Reading an antibody interface on MntR

A proline sits in a loop at one edge of this site, near a helix that bears positively charged arginines. The target is MntR, a bacterial transcriptional regulator, and the binder is an antibody Fv with a heavy and a light chain. No experiment stands behind what follows: structures and binding outcomes alike are predictions.

Target sequence: MSPSREKAVAASTRFKRTRADHRDETAEDYVEAVADLIEQTGEARVRDLAKVMGVSHVTVTRIVSRLCTLGLLSTEPRKPIHLTDDGRQMAQASRERHEVVLSFLKALGVQEENANLDAEGIEHHVSEETLAAMRRYLQSV

Starting design: VH: EVTLKESGPALVKPTQTLTLTCTFSGFSLSTKYVAAGWIRQPPGKALEWLANIYWSDSKAYNPSLKNRLTISKDTSKNQVVLTMTNMDPVDTATYYCARAEGPDSKVWGQGTMVTVSS VL: DIQMTQSPSSLSASVGDRVTITCLASEDIDDYLAWYQQKPGKAPKLLIYAAYTLESGVPSRFSGSGSGTDYTLTISSLQPEDFATYYCQQLITSSLTFGGGTKVEIK

This is the structural model for those sequences.
């Protein structure tokens, strides 16, 4: 395989990963938002998610449909949105990742407001290797 | 490109167990955040969902058929398997496998016709 | 579980006609509804999901409307390639129930 072909394949792989990361990021954000709403108010409804996520009810319905197809959420007529076991596991993992990234940014001296914004912006793009490094740093003095 | 191919017997006798296999190409079953499943359609009749299996190995079954169905996957062979017990002539249908990442990203197999008859 | 009743079961129409197909759910499904097109010997093709959202590549002559229990698929100007059977599917419960289908035939 020529060097030019290898470079083209690598570039194509980069774009595919970016698309997959965006879809996964949306899934994690919505699953976490459902978990947060249940914890805070006892239930999660489409209207509440629309407010929290800053999107239309139609957009929420579209995304919730996808997450139900993936076995992360469940719905029933006139009932609130529920997490499945898989959804609860995803929400927990997302929260743990958020906590590590946020704590790391604060330990670097980033102020609370920007630490929260930056953590939210980057937490979905952090590899397991990077998270492990952040954890090691946080355990040092 | 993702493709799905159903395989199994074209003819099954009443009371026998049906085993259908769906083989995936261009896609790995160990991919996160995907679902695979089975749908059937009797000749000239509506589609009927049977079962789903998720990337997590969680499973869901049509409640009216739950006692007769088993779905499993073998990631090393890139296959999803459906077993349906106690077949009856009313179970004669085209059986489809499908893979989804959401309602808008379903890929269907071409289907396999299964006839249940003496 | 949720029953999905489609009407009519069949209809005859000419190219250029406006066609409407109705799907009635036994309970509120909160816009968790999909529409499919199926041609003989082929797997179903998704047209619309979340009641109103056109799948990529689906012509704009297809539209979904309704709410609650009553949903409608409209083809604004029927084309030769639209002669097929159409199904609705509820997506609110895990049973994922389909309607009985509506066959659209050439007049």
């Amino acid at each position: 395989m020529s060097p030019s072909r290898e470079k083209a394949v690598a570039a194509s792989t980069r774009f595919k990963r970016t698309r997959a990361d965006h879809r996964d990021e949306t899934a994690e954000d919505y699953v976490e938002a459902v978990a947060d709403l249940i914890e805070q108010t006892g239930e999660a409804r489409v209207r509440d998610l629309a407010k929290v996520m800053g999107v239309s009810h139609v957009t929420v319905t579209r995304i919730v449909s996808r997450l139900c197809t993936l076995g992360l959420l469940s719905t029933e007529p006139r009932k609130p949105i529920h997490l499945t076991d898989d959804g609860r596991q995803m929400a927990q993992a997302s929260r743990e990742r958020h906590e590590v990234v946020l704590s790391f940014l604060k330990a670097l001296g980033v102020q609370e407001e920007n630490a929260n914004l930056d953590a939210e912006g980057i937490e979905h793009h952090v590899s397991e290797e990077t998270l492990a490094a952040m954890r090691r740093y946080l355990q040092s003095v | 490109e993702v493709t799905l191919k159903e395989s199994g017997p074209a003819l099954v006798k009443p009371t026998q167990t049906l085993t259908l296999t769906c083989t995936f190409s261009g896609f790995s079953l160990s991919t996160k955040y995907v679902a695979a499943g089975w749908i059937r359609q009797p000749p000239g009749k509506a589609l009927e969902w049977l079962a789903n299996i998720y990337w997590s190995d969680s499973k869901a079954y049509n409640p009216s058929l739950k006692n007769r169905l088993t779905i499993s996957k073998d990631t090393s062979k890139n296959q999803v398997v459906l077993t349906m017990t106690n077949m009856d002539p009313v179970d004669t249908a085209t059986y489809y496998c499908a893979r989804a990442e959401g309602p808008d990203s379903k890929v269907w197999g071409q289907g396999t016709m299964v006839t249940v008859s003496s | 579980d949720i029953q999905m009743t489609q009407s009519p079961s069949s209809l005859s129409a000419s190219v250029g006609d406006r066609v409407t197909i109705t799907c009635l759910a036994s309970e509120d499904i909160d816009d968790y509804l999909a529409w499919y097109q199926q041609k003989p010997g082929k797997a179903p093709k998704l047209l619309i999901y979340a009641a109103y959202t056109l799948e990529s590549g689906v012509p704009s002559r297809f539209s979904g409307s309704g709410s609650g229990t009553d949903y409608t698929l409209t083809i604004s100007s029927l084309q030769p390639e639209d002669f097929a059977t159409y199904y609705c599917q509820q997506l609110i419960t895990s049973s994922l129930t389909f309607g009985g289908g509506t066959k659209v035939e050439i007049k």

Residues are numbered sequentially along each chain, not by an antibody scheme. Each step makes one change to the best design so far and is compared with it.

1. Does light Y49F affect how the binder holds the target? It doesn't appear to: predicted binding is about the same, and the change is set aside. Light Tyr49, a framework residue, lies against target Arg62. Phenylalanine drops the hydroxyl, keeps that contact and adds target Ser65, with no clear benefit here.

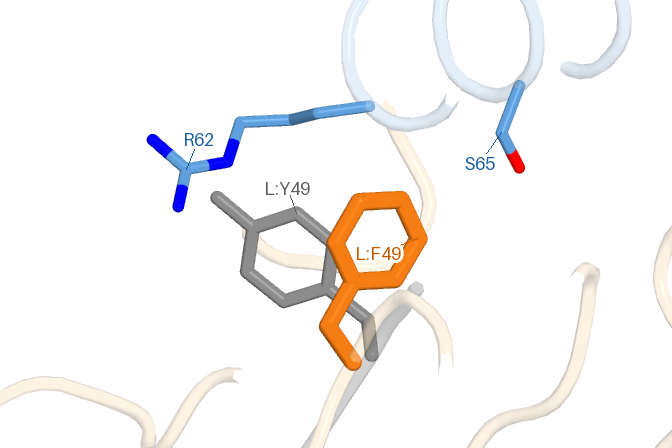
Light Y49F, with the old side chain in gray, the new one in orange, and target Arg62 and Ser65 in blue. The close-ups each come from a single predicted structure, whose polar contacts are dashed; only those that persist from model to model count as bonds in the text.

2. Would a light I92Y variant bind better or worse than the best design so far? Far worse, by prediction. In CDR-L3, Ile92 rests on the target's Thr75, Glu76 and Pro77, and makes a backbone hydrogen bond to Thr75. Tyrosine yields no reliable pose, perhaps because its rigid ring cannot fit against this loop.

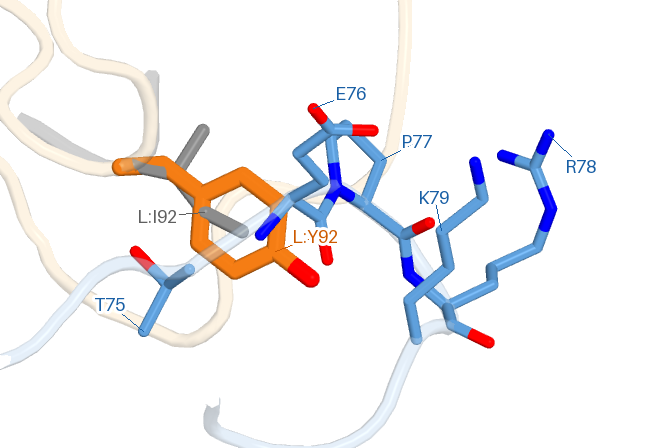
Light I92Y laid onto the earlier pose, with target Thr75 through Lys79.

3. Would light I92M loosen the binder's grip? No, the modelled grip stays about the same, and isoleucine remains. Methionine touches the same loop residues and preserves the backbone bond, suggesting that a flexible nonpolar chain can do the same job.

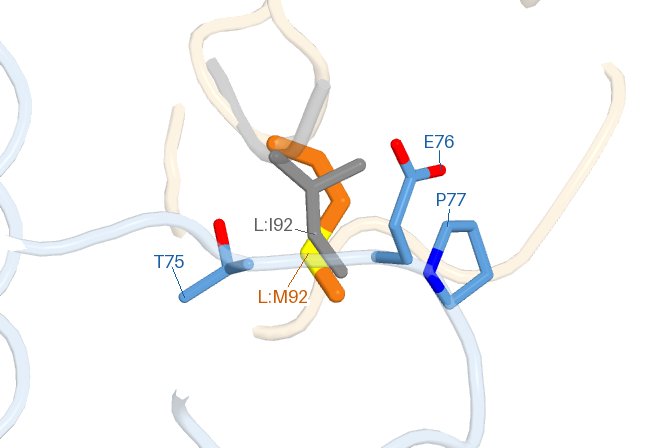
Light I92M beside target Thr75, Glu76 and Pro77.

4. Is heavy S56N tolerated without loss of affinity? No, predicted affinity falls sharply. Ser56 in CDR-H2 hydrogen-bonds to target Asp86, and with asparagine the binder cannot be placed with confidence. An amide can also donate a hydrogen bond, so the trouble may be its size or geometry.

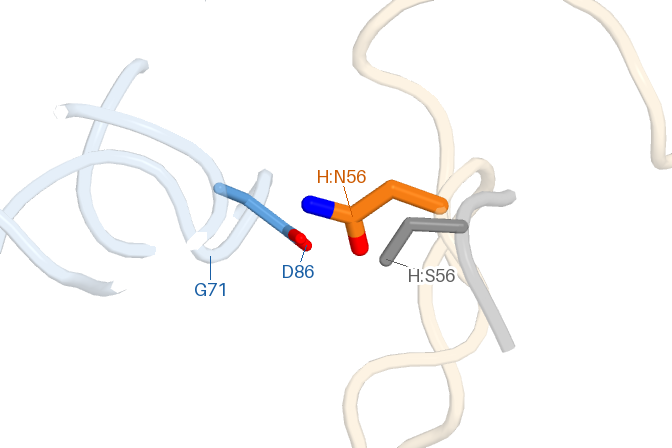
Heavy S56N laid onto the earlier pose, with target Gly71 and Asp86.

5. Is heavy P103N bad news for binding? Yes, computed binding suffers badly. Pro103 in CDR-H3 sits against Ser65 and Arg66 on the target helix, while the variant has no dependable pose. Proline offers a nonpolar ring and restrains the backbone, and losing either could matter.

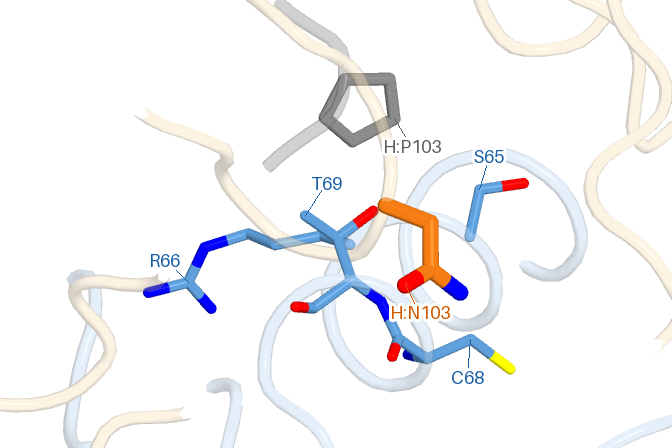
Heavy P103N laid onto the earlier pose, with target Ser65, Arg66, Cys68 and Thr69.

6. Put plainly, does heavy S58Y help or harm? It is predicted to harm binding greatly. Heavy Ser58 also hydrogen-bonds to target Asp86, and no convincing complex emerges with tyrosine. The hydroxyl now sits at the end of a large ring, for which there may be no room.

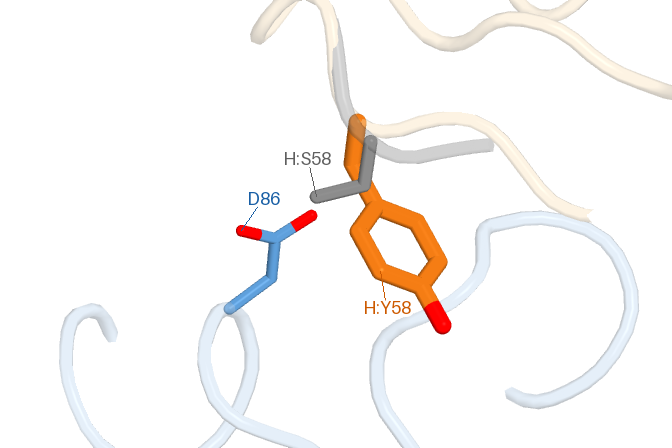
Heavy S58Y laid onto the earlier pose, with target Asp86.

7. Does light I92R affect binding? It seems to: predicted binding weakens greatly. Isoleucine's fit along the target loop gives way to an uncertain pose. Although target Glu76 is acidic, Arg78 and Lys79 follow it, so a long, positive side chain may be unwelcome.

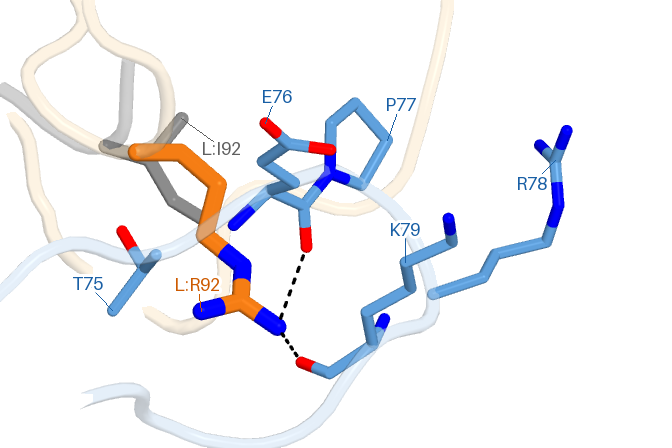
Light I92R beside target Thr75 through Lys79.

8. If light A50S were ordered, should it bind better or worse? Worse; binding is expected to drop. Ala50 in CDR-L2 nestles against target Thr61 and Arg62, and the serine variant finds no settled pose. Burying a hydroxyl without a partner is one possible cost.

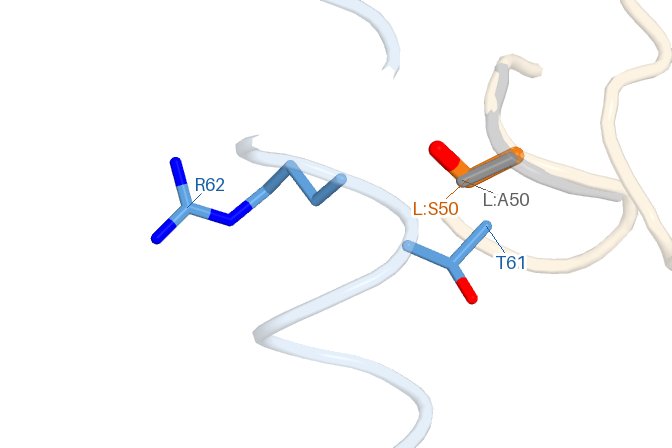
Light A50S beside target Thr61 and Arg62.

9. Would a light Y32M variant lose grip on the target? No, its predicted grip tightens, and the change is carried forward. Tyr32 in CDR-L1 touches target Thr61, Val64, Ser65 and Thr75, whereas methionine keeps only Ser65. A flexible chain may fit more comfortably than the ring, but the contacts do not explain the gain.

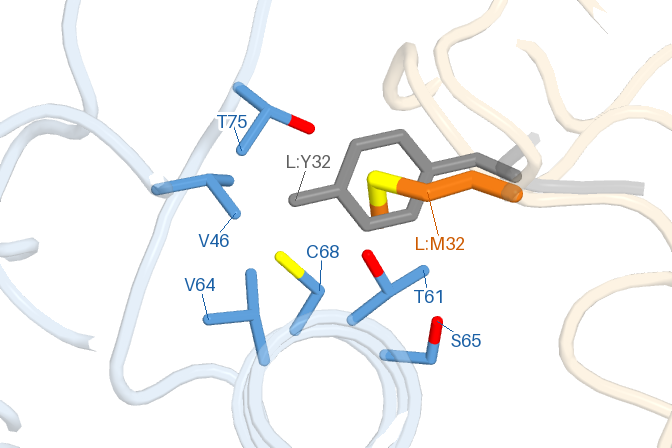
Light Y32M among target Val46, Thr61, Val64, Ser65, Cys68 and Thr75.

10. With light Met32 in place, is light Y49F tolerated? Yes, and computed affinity even improves, so it is kept. Tyrosine meets only target Arg62, while phenylalanine also reaches Ser65 and Arg66, and light Thr53 regains contact with Arg62. The same change is neutral in step 1, so its value seems to depend on light residue 32.

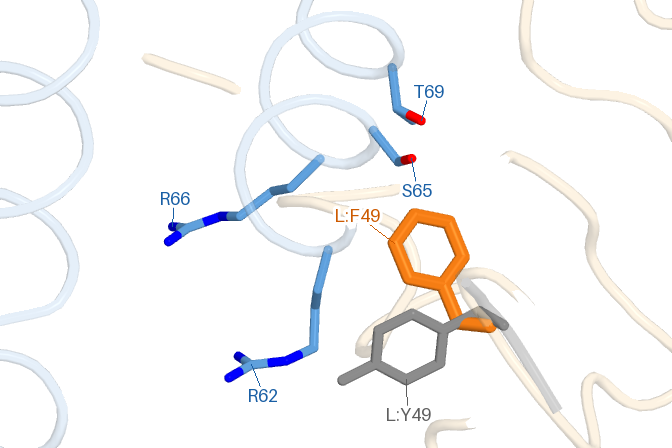
Light Y49F beside target Arg62, Ser65, Arg66 and Thr69.

11. Does heavy A35L spell trouble for binding? Yes, modelled binding suffers. Ala35 in CDR-H1 only grazes target Thr69 and Leu70, and leucine presses on Thr69. The firmer contact does not pay, possibly because the added bulk crowds its surroundings.

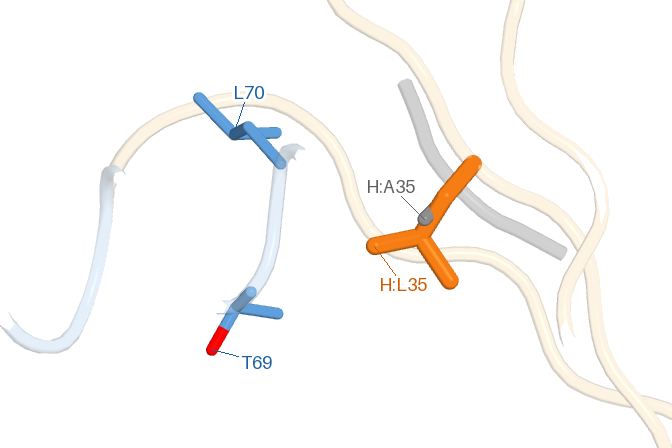
Heavy A35L beside target Thr69 and Leu70.

12. Does light F49L help or harm? Neither, really, in the prediction, so phenylalanine stays. Leucine holds target Ser65 but gives up Arg62 and Arg66. Elsewhere, heavy Tyr33 gains target Leu72, light Ala50 gains target Thr61, and heavy Ser56 adds a backbone hydrogen bond to target Asp86. Heavy Ser58 loses its bond to Asp86, and heavy Pro103 no longer leans on Arg66. These shifts may roughly cancel.

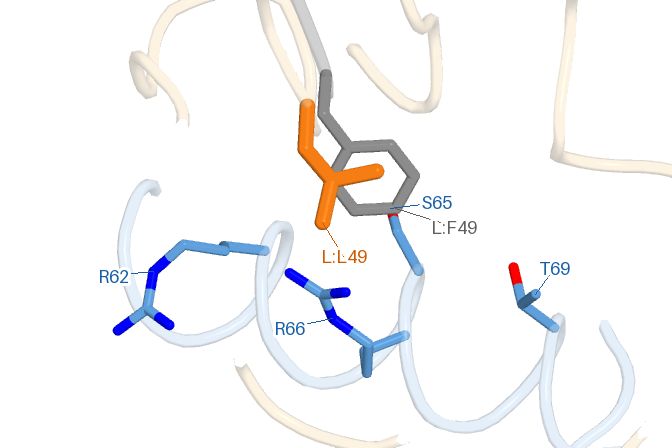
Light F49L beside target Arg62, Ser65, Arg66 and Thr69.

13. Does heavy S56E make a difference to binding? Apparently so: computed binding is far weaker. Serine bonds to target Asp86, whereas glutamate leaves no trustworthy pose. Repulsion between the acids is plausible, but neutral asparagine also fares badly, so size may be the shared problem.

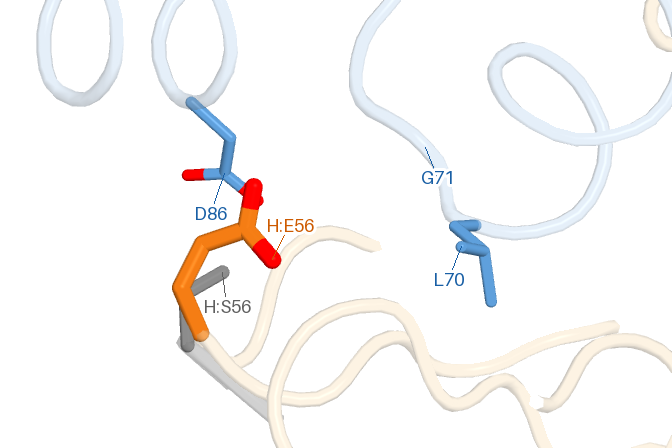
Heavy S56E laid onto the earlier pose, with target Leu70, Gly71 and Asp86.

14. Would heavy K106E bind better or worse than the best design so far? Better; predicted binding improves, and the change is kept. Lys106 in CDR-H3 has no lasting target contact, while glutamate forms a salt bridge with target Arg66. Heavy Tyr33 also picks up target Leu72. Trading a positive charge for a negative one probably suits this arginine-rich surface.

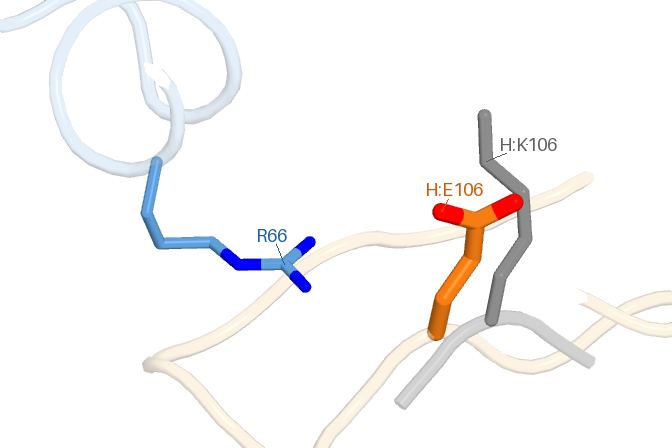
Heavy K106E beside target Arg66.

15. Would heavy G102R cost the binder its grip? No, the expected grip is about the same, and glycine stays. Gly102 in CDR-H3 makes a backbone hydrogen bond to target Arg66. Arginine instead lies against target Asp24 and forms a salt bridge with it. The bridges from heavy Glu101 to target Arg23 and from heavy Glu106 to Arg66 disappear, which may offset the new pairing.

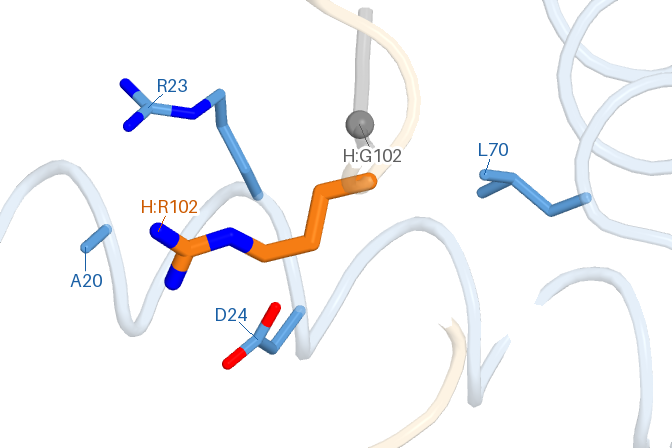
Heavy G102R among target Ala20, Arg23, Asp24 and Leu70.

16. Is light T53Q tolerated without loss of affinity? Yes, predicted affinity is about unchanged, and threonine is retained. Thr53 in CDR-L2 touches target Arg62, and glutamine adds a hydrogen bond to that contact. Meanwhile heavy Glu106 loses its bridge to target Arg66, perhaps making an even trade.

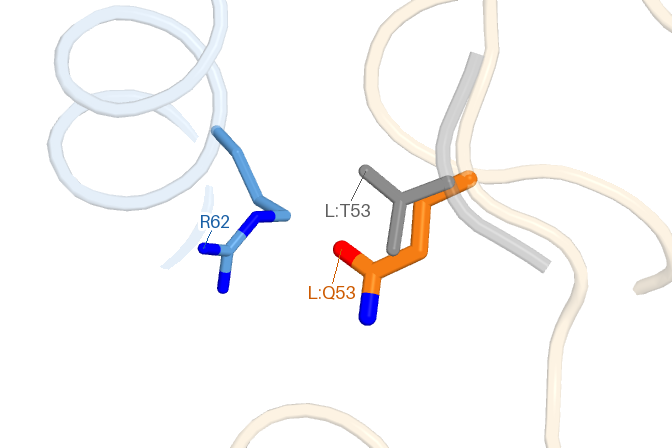
Light T53Q beside target Arg62.

The best design overall comes from step 14 and combines light Y32M, light Y49F and heavy K106E. It is predicted to bind far better than the start, with moderate confidence in the modelled interface.

Final design: VH: EVTLKESGPALVKPTQTLTLTCTFSGFSLSTKYVAAGWIRQPPGKALEWLANIYWSDSKAYNPSLKNRLTISKDTSKNQVVLTMTNMDPVDTATYYCARAEGPDSEVWGQGTMVTVSS VL: DIQMTQSPSSLSASVGDRVTITCLASEDIDDMLAWYQQKPGKAPKLLIFAAYTLESGVPSRFSGSGSGTDYTLTISSLQPEDFATYYCQQLITSSLTFGGGTKVEIK

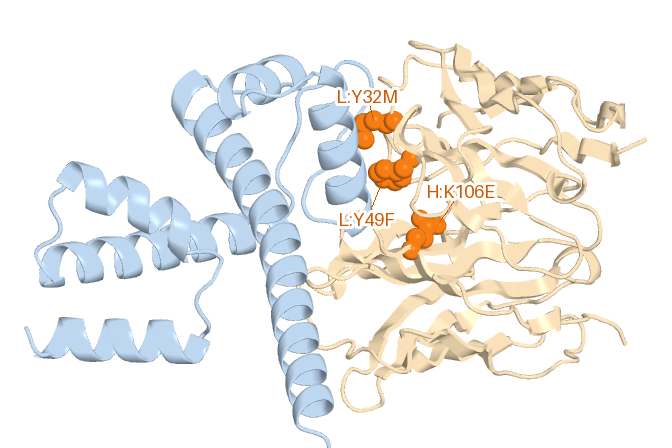
The whole final complex, with the target in pale blue, the binder in pale orange, and light Y32M, light Y49F and heavy K106E as orange spheres.

Along the target helix from Thr61 to Cys68, the predictions favor nonpolar side chains: methionine at light 32, phenylalanine or leucine at light 49 once that methionine is present, alanine at light 50 and proline at heavy 103. They also favor acids facing the target's arginines. Heavy Glu106 pairs with Arg66, heavy Glu101 with Arg23 and light Glu27 with Arg78, though only the first is tested by a change.

The target loop from Thr75 to Pro77 suits isoleucine or methionine at light 92. Near target Asp86, small serines are favored at heavy 56 and 58, even though only Ser56 keeps its hydrogen bond in the final model. Heavy Tyr33 and Tyr54, neither of them varied, cover the patch formed by target Leu70, Gly71, Leu72 and Met90.

The predictions argue against tyrosine or arginine at light 92, serine at light 50, asparagine at heavy 103, and added bulk at heavy 35, 56 or 58. They show no clear reward for a new hydrogen bond or salt bridge that comes at the expense of an existing one.